How does a nanobody hold a surface that is part greasy strand edge, part polar helix? That is the problem at this site on RpS20, a protein of the eukaryotic small ribosomal subunit. The strand offers backbone hydrogen bonds and hydrophobic side chains, while the helix beside it presents charges of both signs. The structures here are modeled, so read every effect on binding as a prediction rather than a measurement.

Target: MSYAMKDGKGATEEAPTAHRIRITLTSRNVKSLEKVCADLIKGAKEKTLKVKGPVRMPTKMKIHKRLIDLVSPSEIVKQITSISIEPGVEVEVTIADA

Starting nanobody: QVQLVESGGGLVQAGGSLRLSCAASGSIYSDNTMGWYRQAPGKERELVAAITNGGVRIYADSVKGRFTISRDNAKNTVYLQMNSLKPEDTAVYYCNFSEYYKYGGEDESDNYWGKGTPVTVSS

Computed backbone of the complex, before any changes:
């Protein structure tokens, strides 16, 4: 619902720009990693987003990695990622133009 | 109910660095996201970087690898370390404080904005 906050939109645009979003998750604890992935996917689906992943990436130096891809306005991504993150899980989000 | 005070902007040559700071005060709930947007003349305001209270970092692809966002939850302060600055980074940078919650069964948000701090990167 934060879409109306952008300057310059006036009354002419109904939908904010959607971006390709990549969420990168890493952890030494696979159980924690999978829980965070599941929580993020659940949140995205509650917002009616199409979600790809999580995609398992090669393990390097005992660090497990997952990628989740979706197309979303950036404000929704901020909302989805505001969940509690279990200790030991690092999450980074990259917003690209599609 | 949230007040934001920005600092750290200015004029810098390409390849240089700046560090932006933004302190939030007032009635602050623990579940929030702080970040930075920028707006160049004639362009829409765009998200640069944000960091949730839980430490999830969000970056625009154009700044990834060059900018680093961090926060000090005890001081309710967000920092943007901007390295390897380019002329296209020239803009007014706005601090943003966002809260998300449910009200009446609907997802709602409150957004607070700083006054903006100009950043000019000369070639």
């Amino acid at each position: 619902m934060s879409y109306a906050m952008k300057d310059g939109k006036g009354a002419t645009e109904e939908a904010p720009t959607a971006h390709r979003i990549r969420i990168t998750l890493t952890s030494r604890n696979v159980k924690s990693l999978e829980k965070v992935c599941a929580d993020l996917i659940k949140g995205a689906k509650e917002k009616t987003l199409k979600v790809k992943g999580p995609v398992r990436m090669p393990t390097k130096m005992k660090i497990h990695k997952r990628l989740i891809d979706l197309v979303s306005p950036s404000e929704i991504v901020k909302q989805i990622t505001s969940i509690s993150i279990e200790p030991g899980v690092e999450v980074e989000v990259t917003i690209a133009d599609a | 109910q949230v007040q934001l005070v920005e600092s750290g902007g200015g004029l810098v040559q390409a390849g240089g660095s700046l560090r932006l700071s933004c302190a939030a005060s007032g009635s602050i709930y623990s579940d929030n996201t702080m970040g930075w947007y920028r707006q160049a003349p004639g362009k829409e305001r765009e998200l640069v970087a944000a960091i949730t209270n839980g430490g999830v970092r969000i970056y625009a692809d154009s700044v990834k690898g060059r900018f680093t966002i961090s926060r000090d939850n005890a001081k309710n302060t967000v920092y943007l370390q901007m390295n390897s600055l380019k002329p296209e980074d020239t803009a007014v940078y706005y601090c943003n404080f966002s809260e998300y919650y449910k009200y009446g069964g609907e997802d709602e948000s409150d957004n607070y904005w700083g006054k903006g701090t100009p950043v000019t990167v000369s070639s």

Numbering is sequential along each chain, with no antibody scheme. In the starting model, the binder's Arg57, Tyr59 and Asp61 pair backbone to backbone with the target strand from Val91 to Ile95, with Val56 and Ile58 packed alongside. Binder Tyr37, Asn96, Ser98 and Tyr100 meet the helix around target Lys78. Each mutant is built on and compared with the best design so far, which I call the template.

Swapping Thr33 to Arg in CDR1 makes predicted binding much weaker. The threonine only grazes target Lys78 and Ser82, and the mutant has no reliable pose. A long cation may be unwelcome so near that lysine.

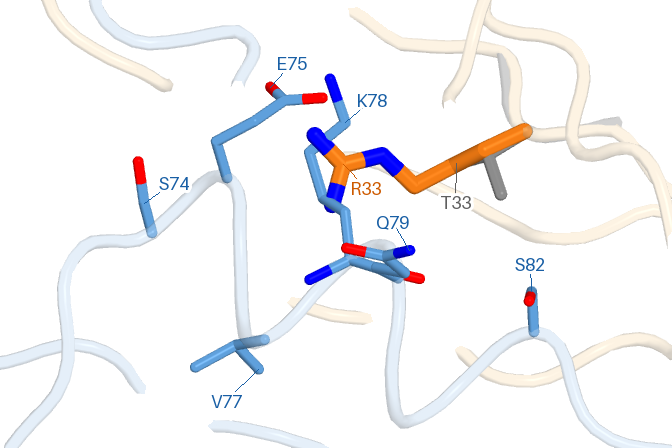
Thr33 to Arg on the template's pose, near target Lys78 and Ser82, with the old side chain gray, the new one orange and target residues blue. Each close-up shows one of several predicted models, with close polar atoms joined by dashes; some don't hold up in repeat predictions, and the text doesn't count them.

Val56 to Pro in CDR2 comes out far behind in the prediction. Valine nestles against target Thr81, Ile85 and Val91, whereas the proline version cannot be placed with confidence. Proline restricts the backbone and lacks an amide hydrogen, so it could disturb both this packing and the adjacent strand pairing.

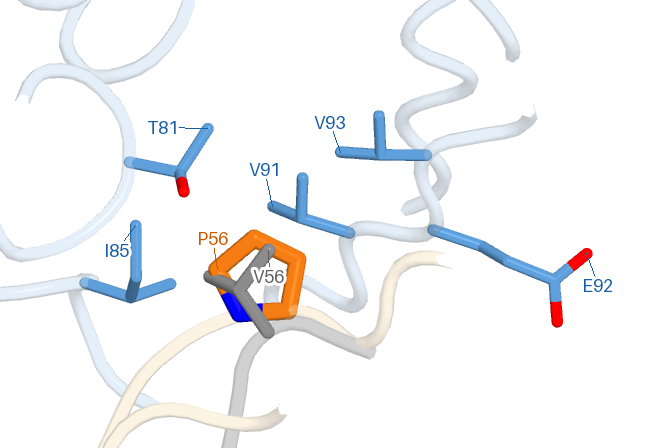
Val56 to Pro on the template's pose, with target Thr81, Ile85 and Val91.

With Asp107 to Glu in CDR3, the nanobody is much less likely to bind, by the model. The aspartate forms a salt bridge with target Lys47, and no dependable complex emerges with glutamate. Since the charge is the same, reach or loop shape may be responsible.

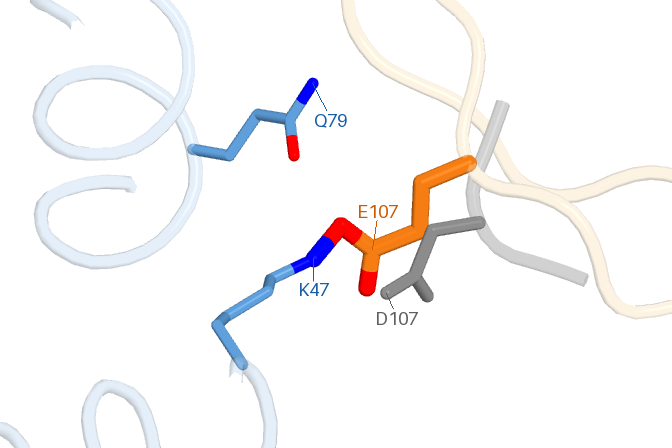
Asp107 to Glu, with target Lys47 and Gln79.

Changing Asn111 to Tyr, also in CDR3, greatly reduces predicted binding. The asparagine sits at the fringe of target Glu75 and Lys78. An aromatic ring might crowd that polar corner, though the mutant's placement is too uncertain to tell.

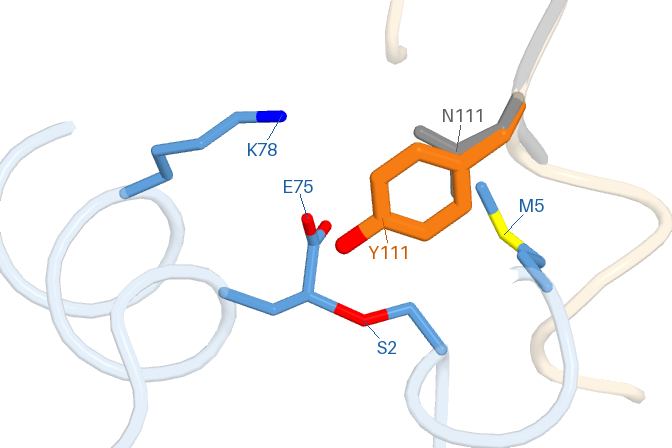
Asn111 to Tyr on the template's pose, near target Glu75 and Lys78.

Glu99 to Asn in CDR3 leaves predicted binding far weaker. The glutamate has no lasting contact with the target, yet replacing it leaves the model without a convincing pose. The contacts don't explain this result.

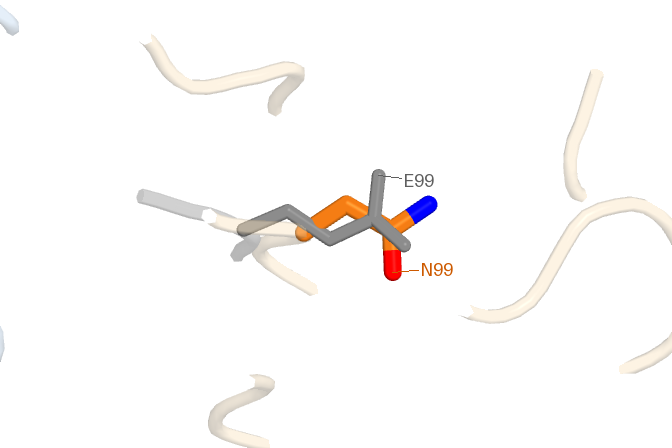
Glu99 to Asn on the template's pose, with no target residue close enough to draw.

Combining Thr33 to Val, Gly54 to Pro, Arg57 to Ile and Tyr100 to Arg, across all three CDRs, puts the mutant far behind in the prediction. In the template, Thr33 and Gly54 make only glancing contact, Arg57 pairs with the backbone of target Val91 and Val93, and Tyr100 hydrogen-bonds to target Glu75 while lying against Lys78 and Gln79. The mutant has no trustworthy pose, and the blame cannot be assigned to any one swap.

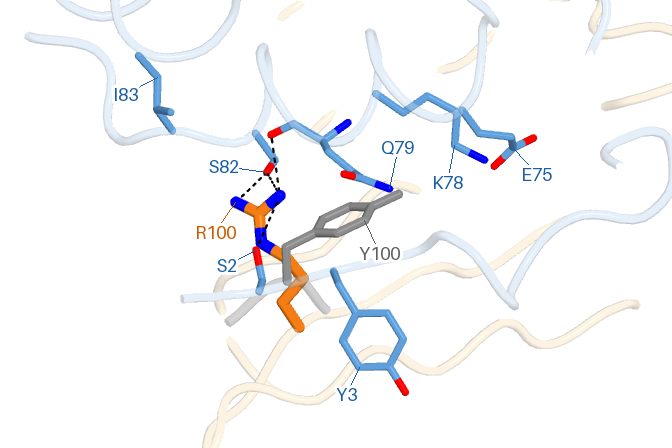
Tyr100 to Arg in the combined mutant, with target Glu75, Lys78, Gln79 and Ser82.

Gly54 to Val in CDR2 sharply reduces predicted binding. The glycine just brushes target Ile85, and with valine the binding geometry becomes uncertain. Glycine can adopt backbone angles that strain a branched residue, so the loop may need its flexibility or its small size.

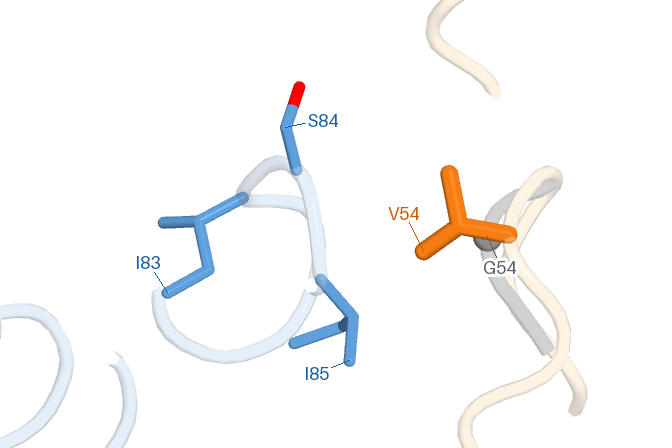
Gly54 to Val on the template's pose, beside target Ile83, Ser84 and Ile85.

Glu106 to Arg in CDR3 improves predicted binding, and this mutant becomes the template. Neither side chain touches the target consistently, so direct contacts don't account for the gain. The charge reversal could alter the shape or electrostatics of this acidic loop.

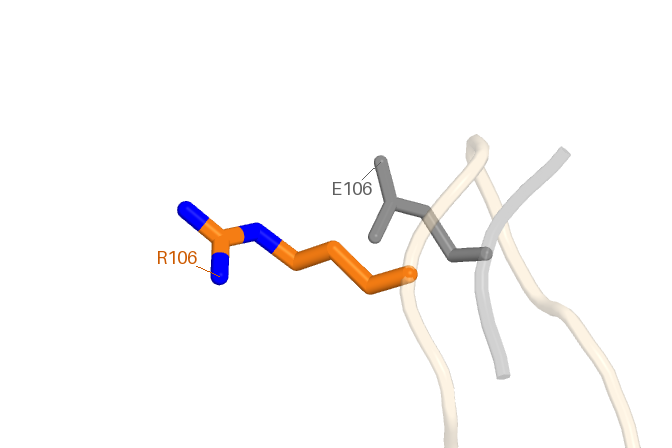
Glu106 to Arg, with no target residue close enough to draw.

Asn96 to His, at the base of CDR3, comes out behind in the prediction. Asparagine hydrogen-bonds to target Lys78, whereas histidine only skims Glu75 and Lys78. The binder shifts, and its Ser98 also loses a hydrogen bond to the lysine. The larger ring probably fits poorly among the polar groups surrounding that charge, and Asn96 stays.

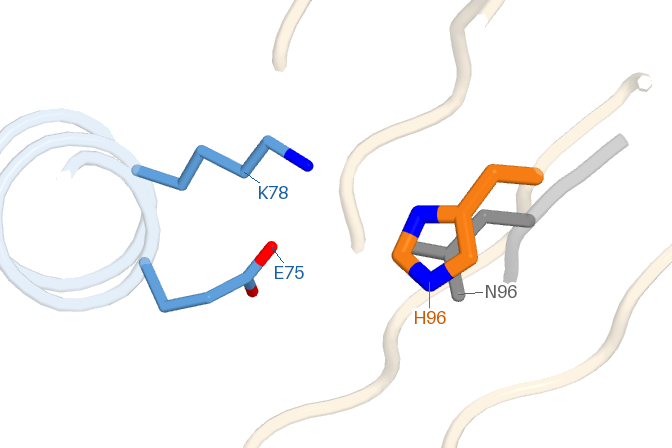
Asn96 to His, with target Glu75 and Lys78.

Tyr100 to Arg on its own makes predicted binding stronger and is carried forward. In the current template, the tyrosine rests against target Lys78 and Gln79. Arginine still leans on Gln79 and adds a hydrogen bond to its backbone, a job that suits a long, flexible donor. Binder Asp31 gains a hydrogen bond to target Ser82, while binder Thr52 loses its packing there and Asp107 loses its salt bridge to target Lys47. This same swap was in the earlier combination, so a poor group result need not condemn each member.

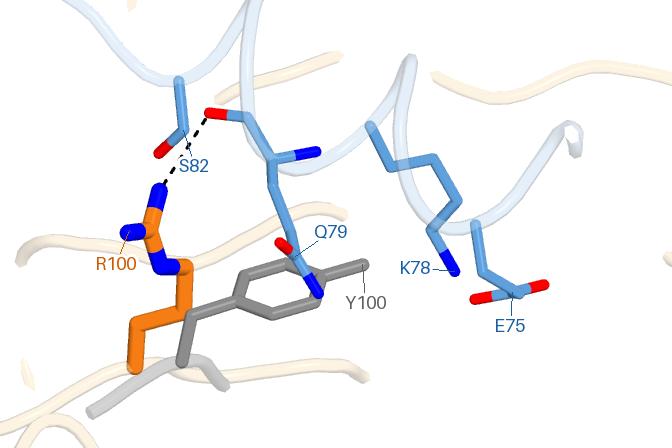
Tyr100 to Arg, with target Glu75, Lys78, Gln79 and Ser82.

Together, Asp31 to Asn, Gly55 to Phe, Glu108 to Arg and Ser109 to Tyr make the nanobody more likely to bind, by the model, and all four join the template. In CDR3, Tyr109 settles against target Gln79, where serine had no stable contact, while position 108 stays unengaged. In CDR1, Asn31 hydrogen-bonds to target Ser82 as aspartate did, but now to its backbone. In CDR2, Phe55 only grazes target Val91, like the glycine before it.

Elsewhere, binder Arg100 trades its packing against target Gln79 for hydrogen bonds to the side chain and backbone of Ser82. Binder Thr33 loses packing with target Lys78, and Arg57 loses a salt bridge to target Glu90, both present in the preceding template. Added ring packing and reduced negative charge are plausible contributors, but this mutant cannot separate them.

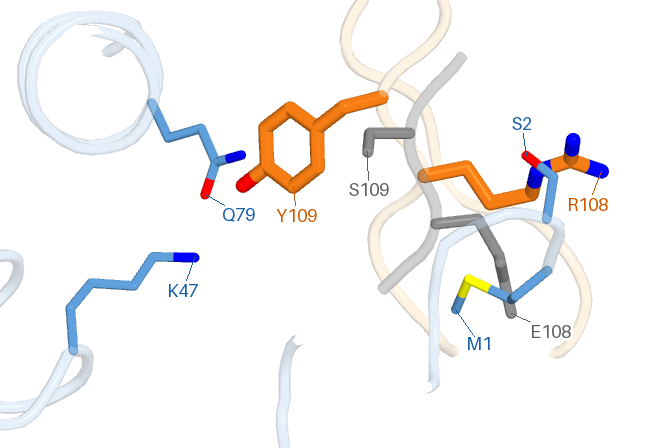
Ser109 to Tyr and Glu108 to Arg, with target Lys47 and Gln79.

Reverting Arg100 to Tyr leaves predicted binding essentially unchanged, so the template keeps arginine. The hydrogen bonds from position 100 to target Ser82 give way to packing against Gln79, and binder Thr33 picks up a hydrogen bond to Ser82. These seem to compensate, suggesting that arginine's earlier advantage depends on the surrounding sequence.

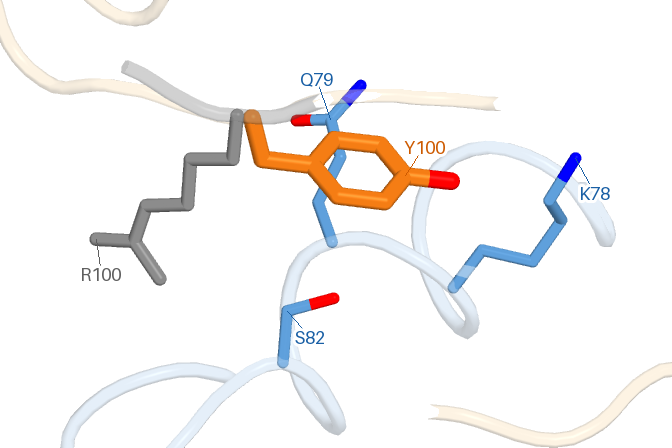
Arg100 to Tyr near target Lys78, Gln79 and Ser82, with the template laid onto the mutant's pose.

Predicted binding is much weaker after swapping Arg57 to Thr in CDR2. Arginine pairs through its backbone with target Val91 and Val93, and the threonine mutant finds no well-defined pose. Threonine has the same backbone groups, so the side chain presumably matters too, perhaps through its charge near target Glu90 and Glu92 or its effect on local conformation.

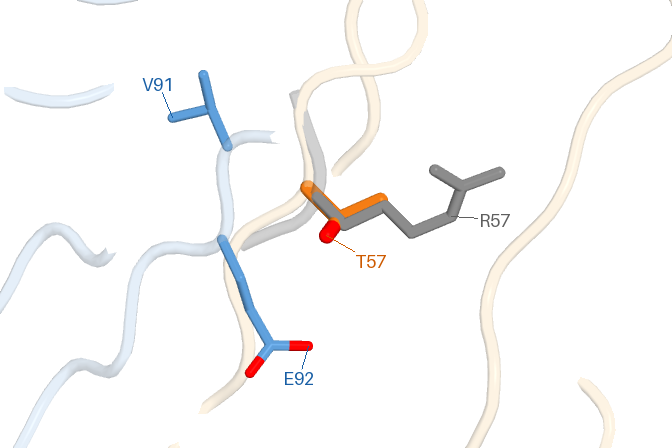
Arg57 to Thr on the template's pose, with target Val91 and Glu92.

Arg106 to Met in CDR3 comes out about level in the prediction, and the template stands. Neither residue has a persistent partner on the target. Since neutral methionine does about as well, the earlier gain here may owe more to removing glutamate than to adding a positive charge.

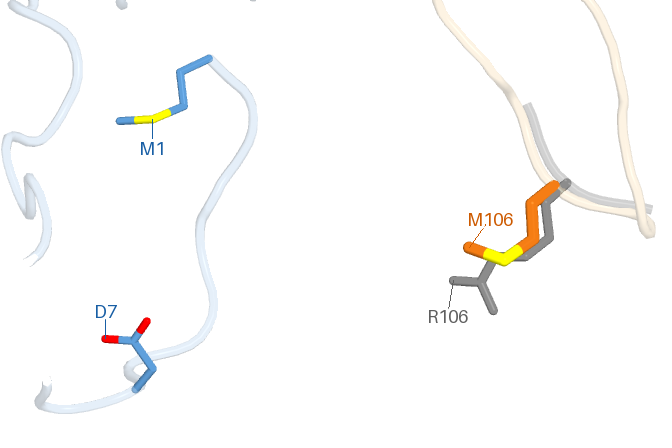
Arg106 to Met, with target Met1 and Asp7.

With Tyr109 to Asp, predicted binding is about the same, so tyrosine is retained. Aspartate replaces the ring's packing against target Gln79 with a hydrogen bond to it. Binder Thr33 regains contact with target Lys78, while Asn31 and Arg100 lose their bonds to the backbone of target Ser82. The ring appears dispensable, and negative charge is evidently tolerated in parts of CDR3.

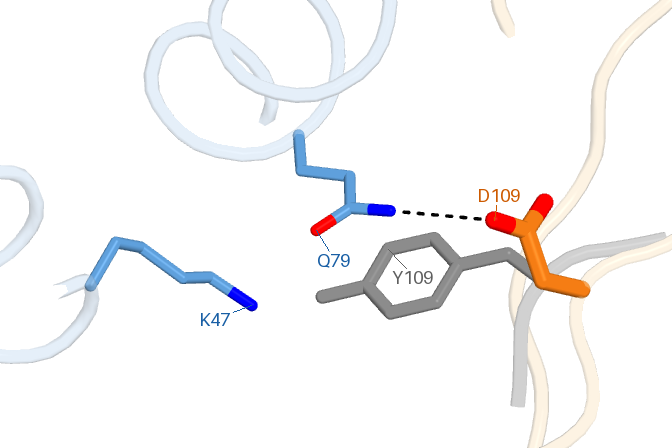
Tyr109 to Asp, with target Lys47 and Gln79.

A mutant carrying Asn31 to His, Val56 to Ala, Tyr59 to Thr and Asn96 to Gly is far less likely to bind, by the model, and is set aside. In the template, Asn31 and Asn96 hydrogen-bond to target Ser82 and Lys78, respectively. Val56 covers target Thr81, Ile85 and Val91, and Tyr59 lies against target Glu92 while pairing with Val93 and Ile95. No credible pose remains. Trimming side chains on both halves of the interface could explain that, though their individual shares are unknown.

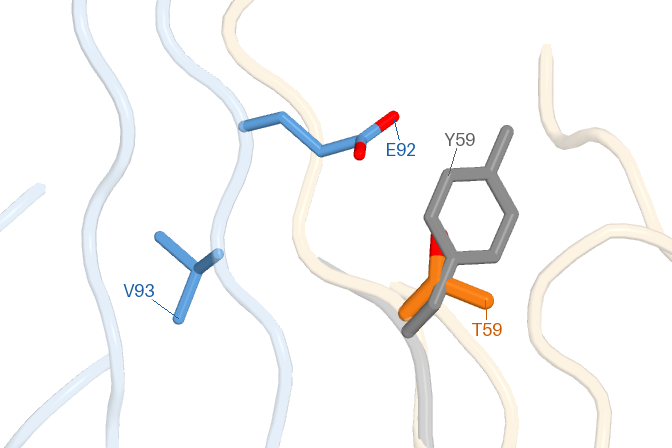
Tyr59 to Thr on the template's pose, with target Glu92 and Val93.

The best design overall carries Asp31 to Asn, Gly55 to Phe, Tyr100 to Arg, Glu106 to Arg, Glu108 to Arg and Ser109 to Tyr. It comes out far ahead of the start in the prediction, with a confidently modeled interface.

Final nanobody: QVQLVESGGGLVQAGGSLRLSCAASGSIYSNNTMGWYRQAPGKERELVAAITNGFVRIYADSVKGRFTISRDNAKNTVYLQMNSLKPEDTAVYYCNFSERYKYGGRDRYDNYWGKGTPVTVSS

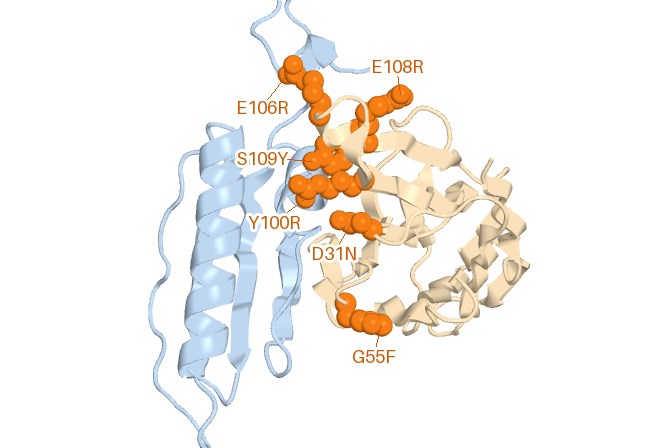
The final complex, with the target pale blue, the binder pale orange and side chains that differ from the start as orange spheres.

Against this target, the predictions favor a binder that extends the strand through the backbones of Arg57, Tyr59 and Asp61, with framework Lys64 bridging to target Glu92. Branched hydrophobic side chains lie alongside, Val56 against target Thr81, Ile85 and Val91, and Ile58 against target Lys78, Val93 and Ile95. On the helix, they favor neutral hydrogen-bonding partners for target Lys78, supplied by binder Tyr37, Asn96 and Ser98, although of these only Asn96 is probed by a swap.

There is more freedom around target Gln79 and Ser82. In the final background, binder position 100 accepts Arg or Tyr and 109 accepts Tyr or Asp, while the noncontacting 106 suits Arg or Met. The predictions argue against bulky replacements at 33, 54, 96 and 111, proline at 56 and threonine at 57. They also discourage treating the CDR3 acids alike: replacing Glu106 helps, whereas even the mild swaps Glu99 to Asn and Asp107 to Glu greatly weaken predicted binding in the starting design.